Student: The target is a PAS domain-containing protein from Alphaproteobacteria, possibly just one domain of it: MDLESAGFHDVRLERLYAYWLKKKGDLVAPMRRDLDPAEIKPFLPILNLLDVRREPLGFQHRLVGTEIVDRVGRDATGQWVDEGLYGDGASRIFDGLRLIVDEVRPFRRLSRLDWHTRNWLGMEAVEMPLIDETGAVIKILRGASYFVAAEAAADMRCAVFPLAA

The starting minibinder is: MKYKIVEIKDKDGNILTEEEVDQLTGDEFRLYIRLEDEDGEVAPGIVWFNKGFTIKALKEILKQ

Computed backbone of the complex, before any changes:
Amino acid sequence: MDLESAGFHDVRLERLYAYWLKKKGDLVAPMRRDLDPAEIKPFLPILNLLDVRREPLGFQHRLVGTEIVDRVGRDATGQWVDEGLYGDGASRIFDGLRLIVDEVRPFRRLSRLDWHTRNWLGMEAVEMPLIDETGAVIKILRGASYFVAAEAAADMRCAVFPLAA
Amino acid sequence: MKYKIVEIKDKDGNILTEEEVDQLTGDEFRLYIRLEDEDGEVAPGIVWFNKGFTIKALKEILKQ
């Protein structure tokens, strides 16, 4: 398994991305049912799973790992991606997730948490679709890692860009 | 750099040159970019930035 030199600073994100690539095989994305709970378990602390509602389009946190809860200071499990949860950052989060649904491919996100009381935090994430048997995106598998966002890219708020698939 | 920027659009669908991006003003800008990888595959990206953000900074981020 050859990992891309995508520049993830947390090796667990590279491993999660490699796992996703392995499970998709020749498909455009893995089916949710093809993920093995035992294989996913080591990723749980950094893992975030979202359900995709199609009409209207929406994203609901289904699972939020303990490390994410600790770093962000709240457990978003069960909550929708909206202004109530993310304030002014909601549209950036939502529109990046929409891109995953539209493109059906993995993406990397870099973000400052400027919408959060811990606004010195940066976040790096890998965000990847899971499909059903019809090829529709029904979930987003996400891993996130947090760091002190010193002066690096001070004027960039968020970037979402593709990963090789 | 793993990606080459092949198109930059603003929120209204206007195609921008790199110089035009560096001249943008205001509190926050959203750019829709198209990126070509080493295999020639083109895919979209989105960047949200403040007035001081430059194409040079974006290219540094994409090297990561």
């Amino acid at each position: 398994m050859d990992l891309e030199s995508a520049g993830f600073h947390d090796v667990r994100l590279e491993r999660l991305y490699a796992y996703w690539l392995k499970k998709k095989g020749d498909l455009v994305a893995p089916m949710r049912r093809d993920l093995d709970p035992a294989e996913i378990k080591p990723f749980l602390p950094i893992l975030n799973l979202l359900d995709v509602r199609r009409e209207p389009l929406g994203f609901q946190h289904r699972l939020v790992g303990t490390e994410i809860v600790d770093r962000v200071g709240r457990d978003a499990t069960g909550q929708w991606v909206d202004e109530g949860l993310y304030g002014d950052g909601a549209s950036r989060i939502f529109d990046g997730l929409r891109l995953i649904v539209d493109e059906v491919r993995p993406f990397r996100r870099l973000s400052r948490l400027d919408w959060h009381t811990r606004n010195w935090l940066g976040m790096e994430a890998v965000e990847m679709p899971l499909i059903d048997e019809t090829g529709a995106v029904i979930k987003i598998l996400r891993g996130a890692s947090y760091f002190v966002a010193a002066e690096a890219a001070a004027d960039m708020r968020c970037a979402v860009f593709p990963l090789a698939a | 750099m793993k990606y080459k920027i092949v198109e930059i659009k603003d929120k209204d669908g206007n195609i921008l040159t790199e110089e035009e991006v560096d001249q943008l003003t205001g509190d926050e800008f959203r750019l829709y970019i198209r990126l070509e990888d080493e295999d020639g595959e083109v895919a979209p990206g989105i960047v949200w930035f403040n007035k001081g953000f430059t194409i040079k900074a974006l290219k540094e981020i994409l090297k990561q």

All structures and binding effects here are inferred by computation, not observed.

The first candidate combines Y3F, E28Q and A43P. Binder Y3 rests on the target's P162 and hydrogen-bonds to its backbone, E28 pairs with target R92 and touches R157, and A43 lies against target R105 and P162. Would these substitutions tighten or loosen the grip?

Tutor: Loosen it greatly, the predictions say, leaving no reliable bound structure. Losing a hydroxyl, removing a charge or putting proline in a strand could each contribute. The starting design remains the baseline.

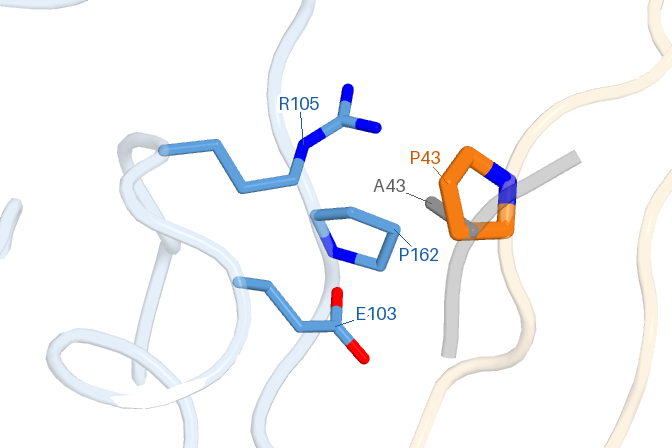
A43P near target E103, R105 and P162, with the old side chain gray, the new one orange and the target's residues blue. In every panel, a dashed line is a polar contact in that particular model; the text follows the consensus of the predictions, so the two can differ.

Student: I only have budget for improvements. Does W48Q qualify? W48, in the binder's third strand, covers target R92, C158 and V160 and forms backbone hydrogen bonds with R157 and C158.

Tutor: It doesn't; predicted binding goes down. Glutamine keeps the backbone bonds and touches both arginines, but loses side-chain contact with C158 and V160, and binder E28 loses its salt bridge. This patch probably needs the broad ring.

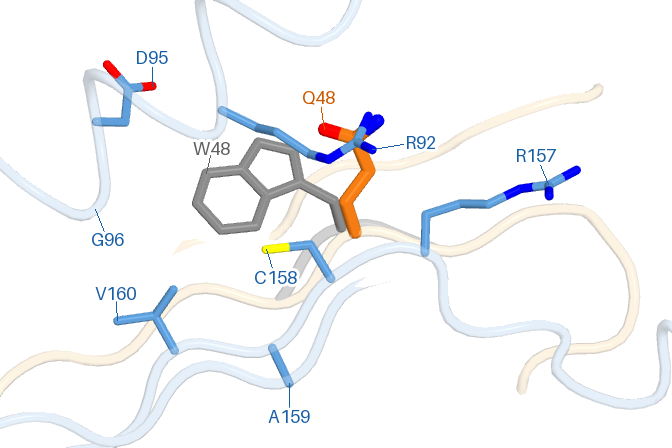
W48Q near target R92, R157, C158 and V160.

Student: Binder K2, in a loop, only grazes target S5. Does K2E bind less or more avidly than the baseline?

Tutor: About equally avidly, in the model. Glutamate finds no lasting partner, so charge here seems to matter little.

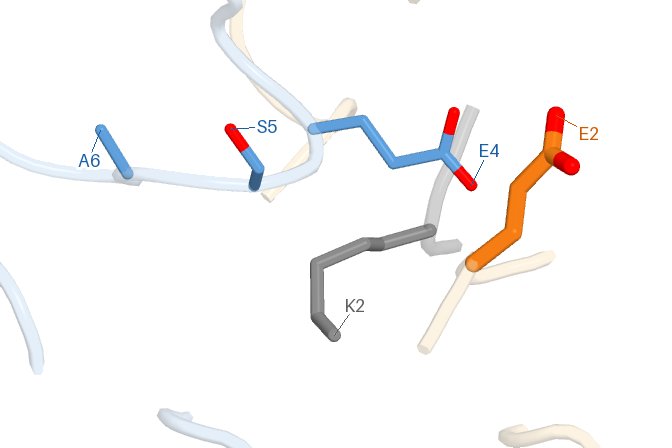
K2E near target E4, S5 and A6.

Student: Is L35M with I61L and L62I an upgrade? Binder L35 touches target P162. In the binder's second helix, I61 and L62 both meet target F161, and I61 also meets M156.

Tutor: No, more of a predicted sidegrade. M35 adds contact with F161, L61 keeps F161 but loses M156, and I62 stays on F161. This greasy patch apparently accepts similar hydrophobic shapes.

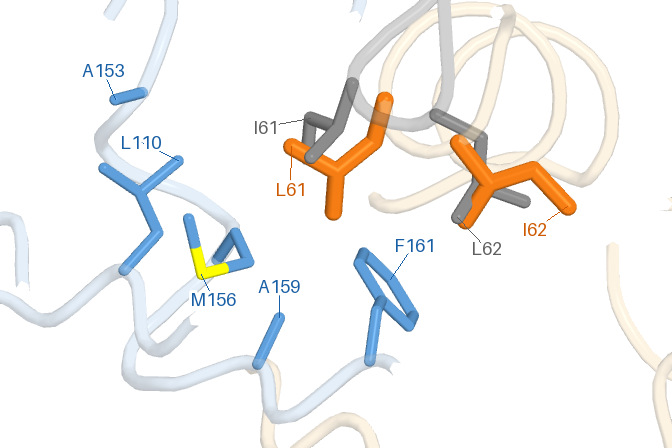
I61L and L62I near target M156 and F161.

Student: Next come K2R, I46R and F49D. Binder K2 grazes target S5, F49 brushes target D155 through R157, and I46 lies on target L99 while bonding to the backbone of V160. Tighter or looser?

Tutor: Looser, by prediction. R2 and D49 hardly engage, R46 keeps the backbone bond and touches L99 and V160, and binder N50 loses its backbone bond to target D155. A charge on that hydrophobic surface may be costly, but the substitutions can't be separated.

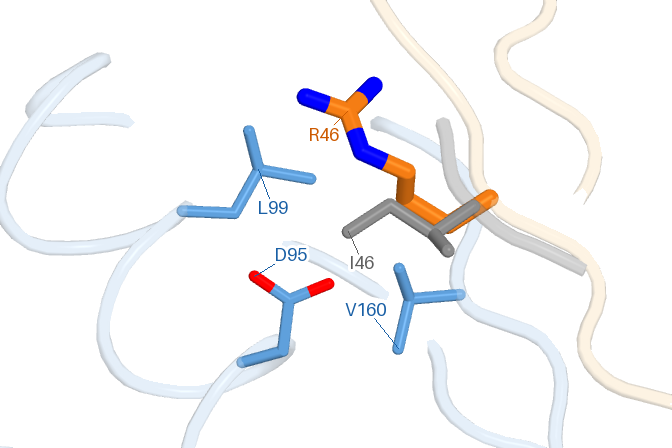
I46R near target D95, L99 and V160.

Student: Does I61H, replacing the isoleucine on target M156 and F161, earn a place in my budget?

Tutor: It doesn't; computed binding is flat. Histidine keeps only M156, while binder L35 picks up F161, perhaps compensating.

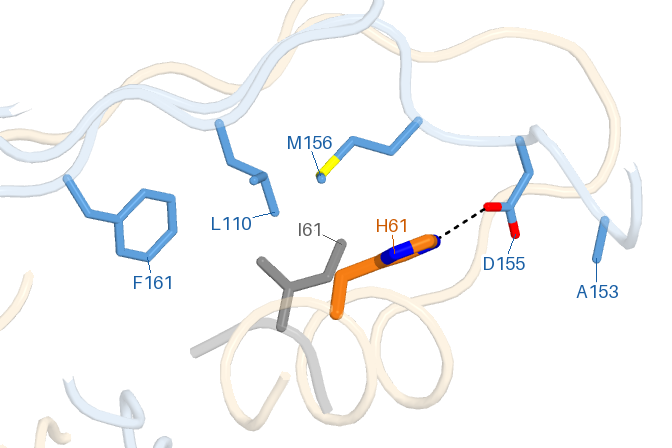
I61H near target M156 and F161.

Student: Consider E28R, I61M and Q64L. Binder E28 pairs with target R92, I61 touches target M156 and F161, and Q64 hydrogen-bonds through its backbone to target G7 and R108. Less avid or more?

Tutor: Equally avid, as modelled. R28 puts a like charge near target R157, M61 meets L110 and M156, and L64 lets go. The contacts don't explain why this costs so little, but the original salt bridge and tail bonds appear dispensable. The baseline is still the starting design.

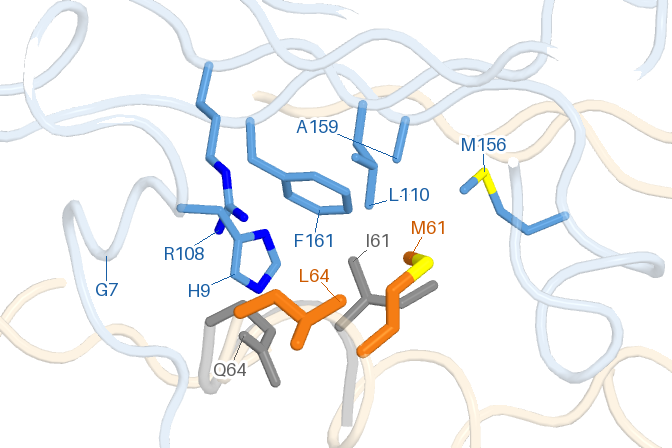
I61M and Q64L near target G7, R108, L110 and M156.

Student: Is G45A an upgrade? This glycine in the binder's third strand only skims target L99, V160 and F161.

Tutor: No, the model suggests a sidegrade. The methyl reaches F161, but probably buries too little surface to matter.

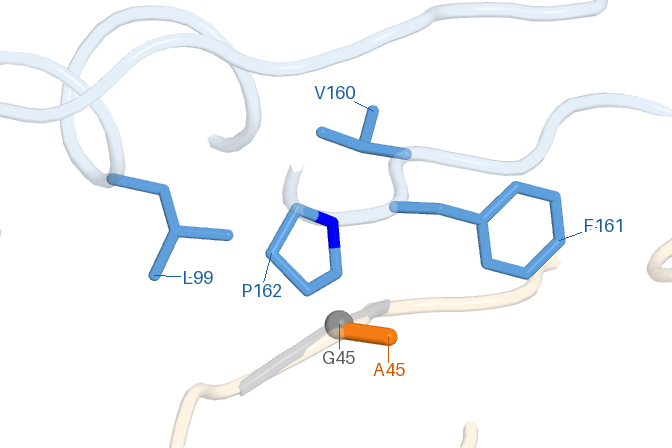
G45A near target L99, V160 and F161.

Student: Binder F53, in a loop, leans on target D155 and M156. Would F53Y tighten or loosen the grip?

Tutor: Neither, likely. Tyrosine is predicted to keep both contacts, so the ring seems to do the work with or without a hydroxyl.

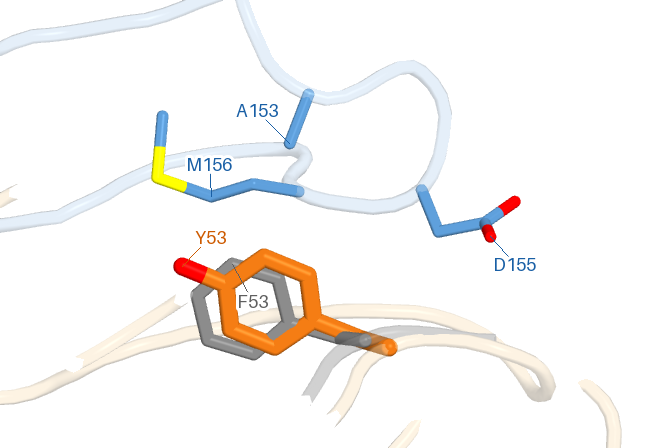
F53Y near target D155 and M156.

Student: Does L35M with A43N and G45E qualify for my budget? Binder L35 touches target P162, A43 sits against R105 and P162, and G45 skims the surface around V160.

Tutor: It doesn't; predicted binding falls sharply, and no trustworthy complex emerges. L35M was tolerated in another combination, so suspicion falls on the larger polar side chains at 43 and 45, which may crowd a close fit.

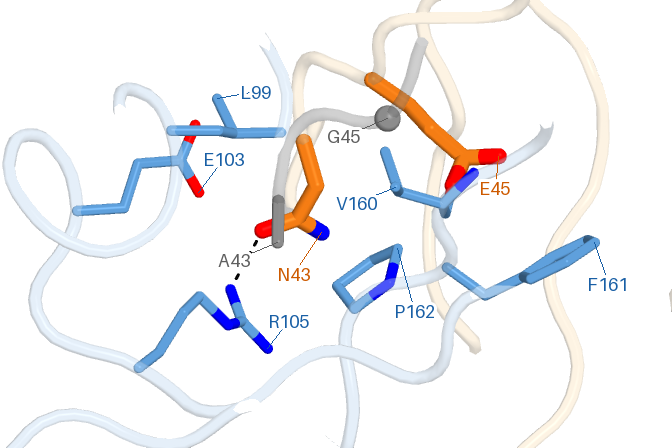
A43N and G45E near target R105, V160, F161 and P162.

Student: What about Y3W, E28D and A57K? Binder Y3 holds target P162, E28 pairs with target R92, and A57, in the second helix, has no steady partner. Less avid or more?

Tutor: More avid, the predictions say, and this becomes the baseline. W3 keeps the contact and hydrogen bond with P162, D28 pairs with target R157 instead, and K57 gains a salt bridge to target D155. The larger ring and the new charge pairs are all plausible contributors.

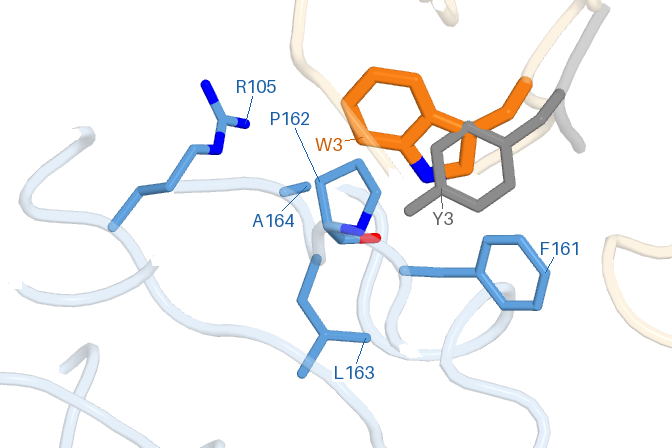
Y3W near target R105, P162 and A164.

Student: Is I46L an upgrade on that? I46 rests on target L99 and bonds to the backbone of V160.

Tutor: No, a computed sidegrade. Leucine keeps both interactions and also touches target D95, apparently without benefit. Isoleucine stays.

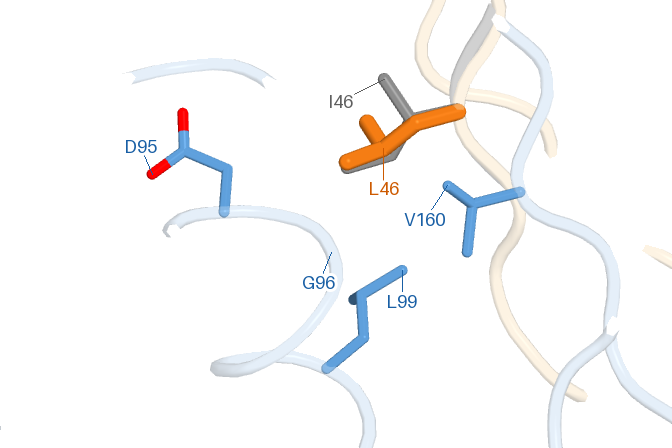
I46L near target D95, L99 and V160.

Student: Binder K2 now brushes target D2. Would K2A tighten or loosen the hold?

Tutor: Neither, by prediction. Alanine makes no steady contact, which fits a position that contributes little.

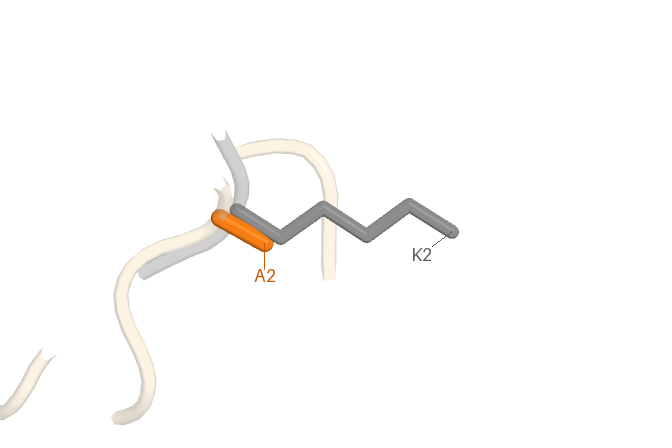
K2A, with no target residue close enough to be drawn.

Student: Is N50D worth my budget? At the end of the binder's third strand, N50 touches target D155 and shares a backbone hydrogen bond with it.

Tutor: It is; predicted binding goes up, making this the baseline. Aspartate keeps the backbone bond and forms a salt bridge with target R157, while binder V47 shifts from target F161 to A159. The gain probably comes from adding a complementary charge with almost no change in size.

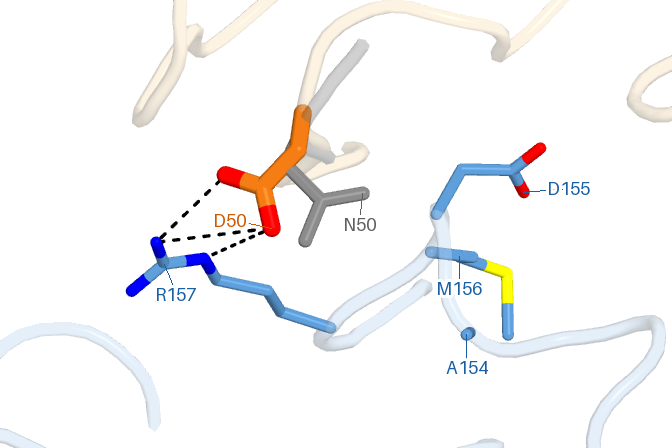
N50D near target D155 and R157.

Student: With D50 in place, does I46L, again at target L99 and V160, bind less or more avidly?

Tutor: Less avidly, in the model. Leucine makes the same contacts as last time, but binder L35 loses target F161 and V47 loses A159. Its shape may unsettle the neighbors in this background, so a neutral substitution needn't stay neutral.

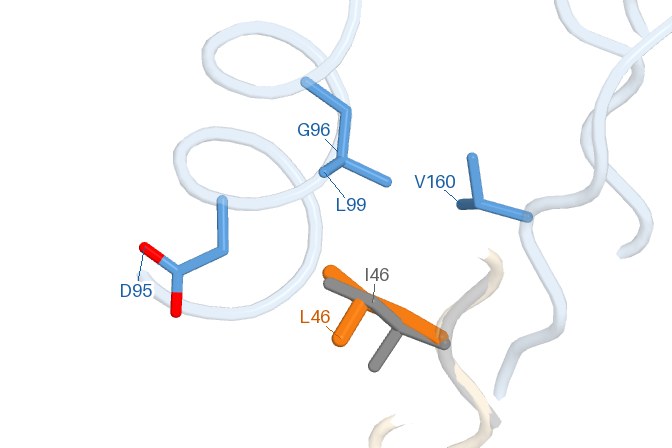
I46L near target D95, G96, L99 and V160.

Student: Binder E41, early in the third strand, has no lasting target contact. Is E41D an upgrade?

Tutor: No, more of a predicted sidegrade. Aspartate does form a salt bridge with target R105, but at the rim, water may compete away the benefit.

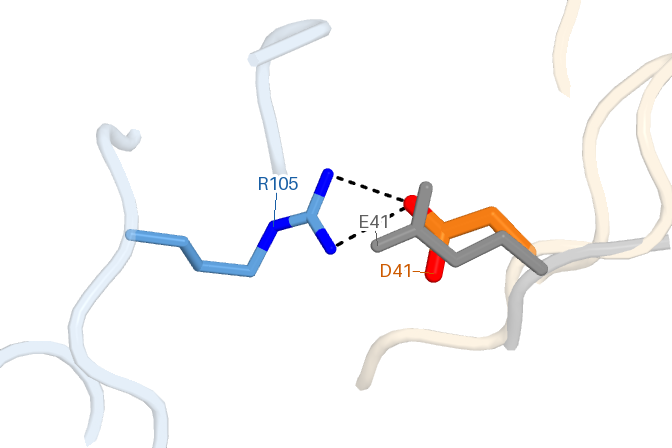
E41D near target R105.

Student: Would W48L tighten or loosen the grip? The tryptophan still spans target R92, C158 and V160.

Tutor: Loosen it greatly, as computed. Leucine keeps the backbone bonds and touches R92 and C158, but misses V160, and binder L35 and V47 each lose a contact. Taken with glutamine, this suggests that neither backbone pairing nor hydrophobicity is enough without the ring's breadth.

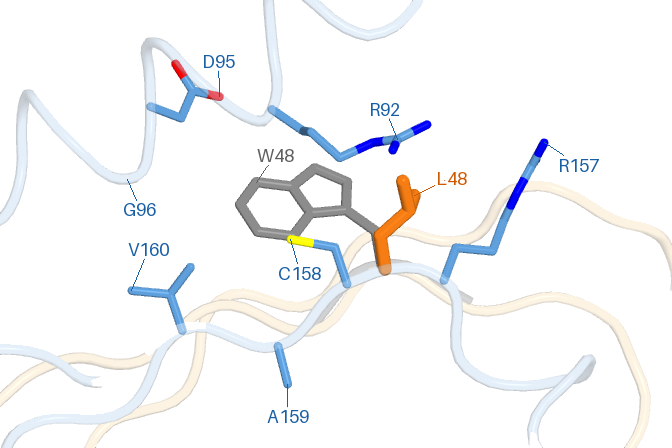
W48L near target R92, C158 and V160.

Student: Binder W3 lies on target P162 and hydrogen-bonds to its backbone. Does W3N make my budget?

Tutor: It doesn't; predicted binding drops. Asparagine only grazes P162 and loses the hydrogen bond. Aromatic rings stack well on proline, and a short amide probably can't replace that.

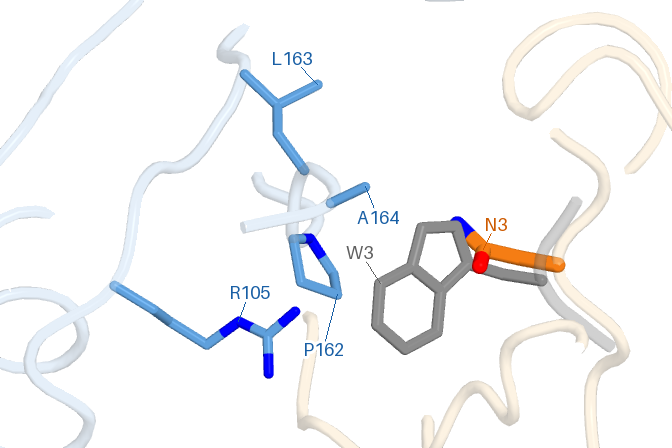
W3N near target R105 and P162.

Student: Binder F53 sits on target D155 and M156. Does F53L bind less or more avidly than the baseline?

Tutor: Less avidly, by prediction. Leucine loses M156 and merely brushes D155, against which binder K57 also stops nestling. Since tyrosine was tolerated, an aromatic ring seems to be what fits.

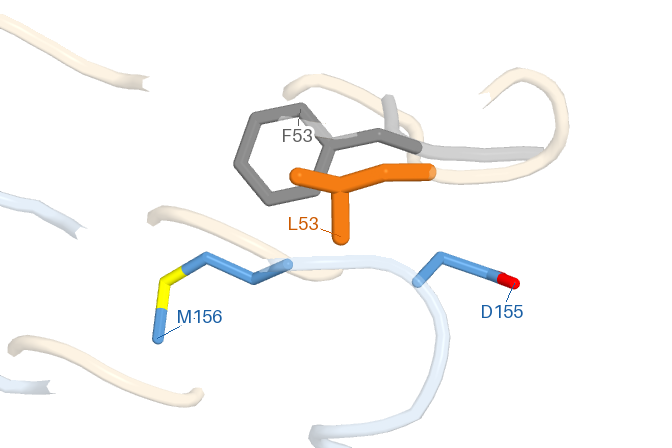
F53L near target D155 and M156.

Student: Which design is best overall?

Tutor: The one carrying Y3W, E28D, A57K and N50D, which has a confidently modelled interface and is predicted to bind better than the start: MKWKIVEIKDKDGNILTEEEVDQLTGDDFRLYIRLEDEDGEVAPGIVWFDKGFTIKKLKEILKQ

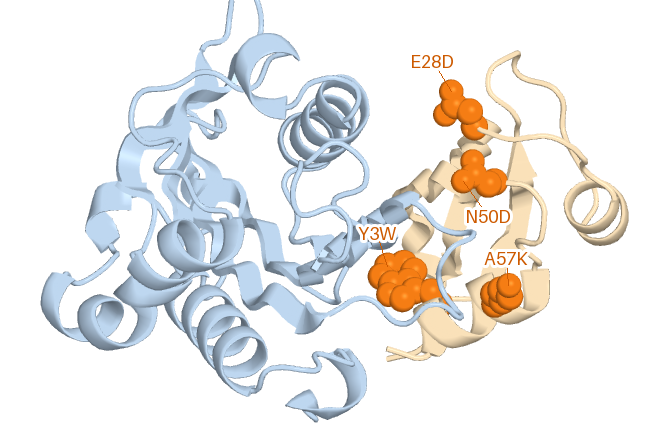
The final complex, with the target pale blue, the binder pale orange and the side chains that differ from the start as orange spheres.

Student: What does this target want from a binder?

Tutor: The predictions favor a strand that pairs with the target's backbone from D155 to V160, through binder positions 46, 48 and 50. They favor tryptophan at 48, over target R92, C158 and V160, and isoleucine at 46, on target L99. Aromatic rings suit both flanks: position 3 on target P162, and 53 on target D155 and M156. Binder 35, 58, 61 and 62 surround target F161 with hydrophobic side chains, with some latitude at 35, 61 and 62.

For charge, they favor aspartate at 50 facing target R157. The best design also pairs K57 with target D155 and R30 with target D95, though neither was changed alone. Positions 2, 41 and 64 appear to offer little.

Avoid shrinking the rings at 3, 48 and 53. On evidence from combined substitutions only, also be wary of proline or larger polar residues at 43 and of charges at 45 and 46.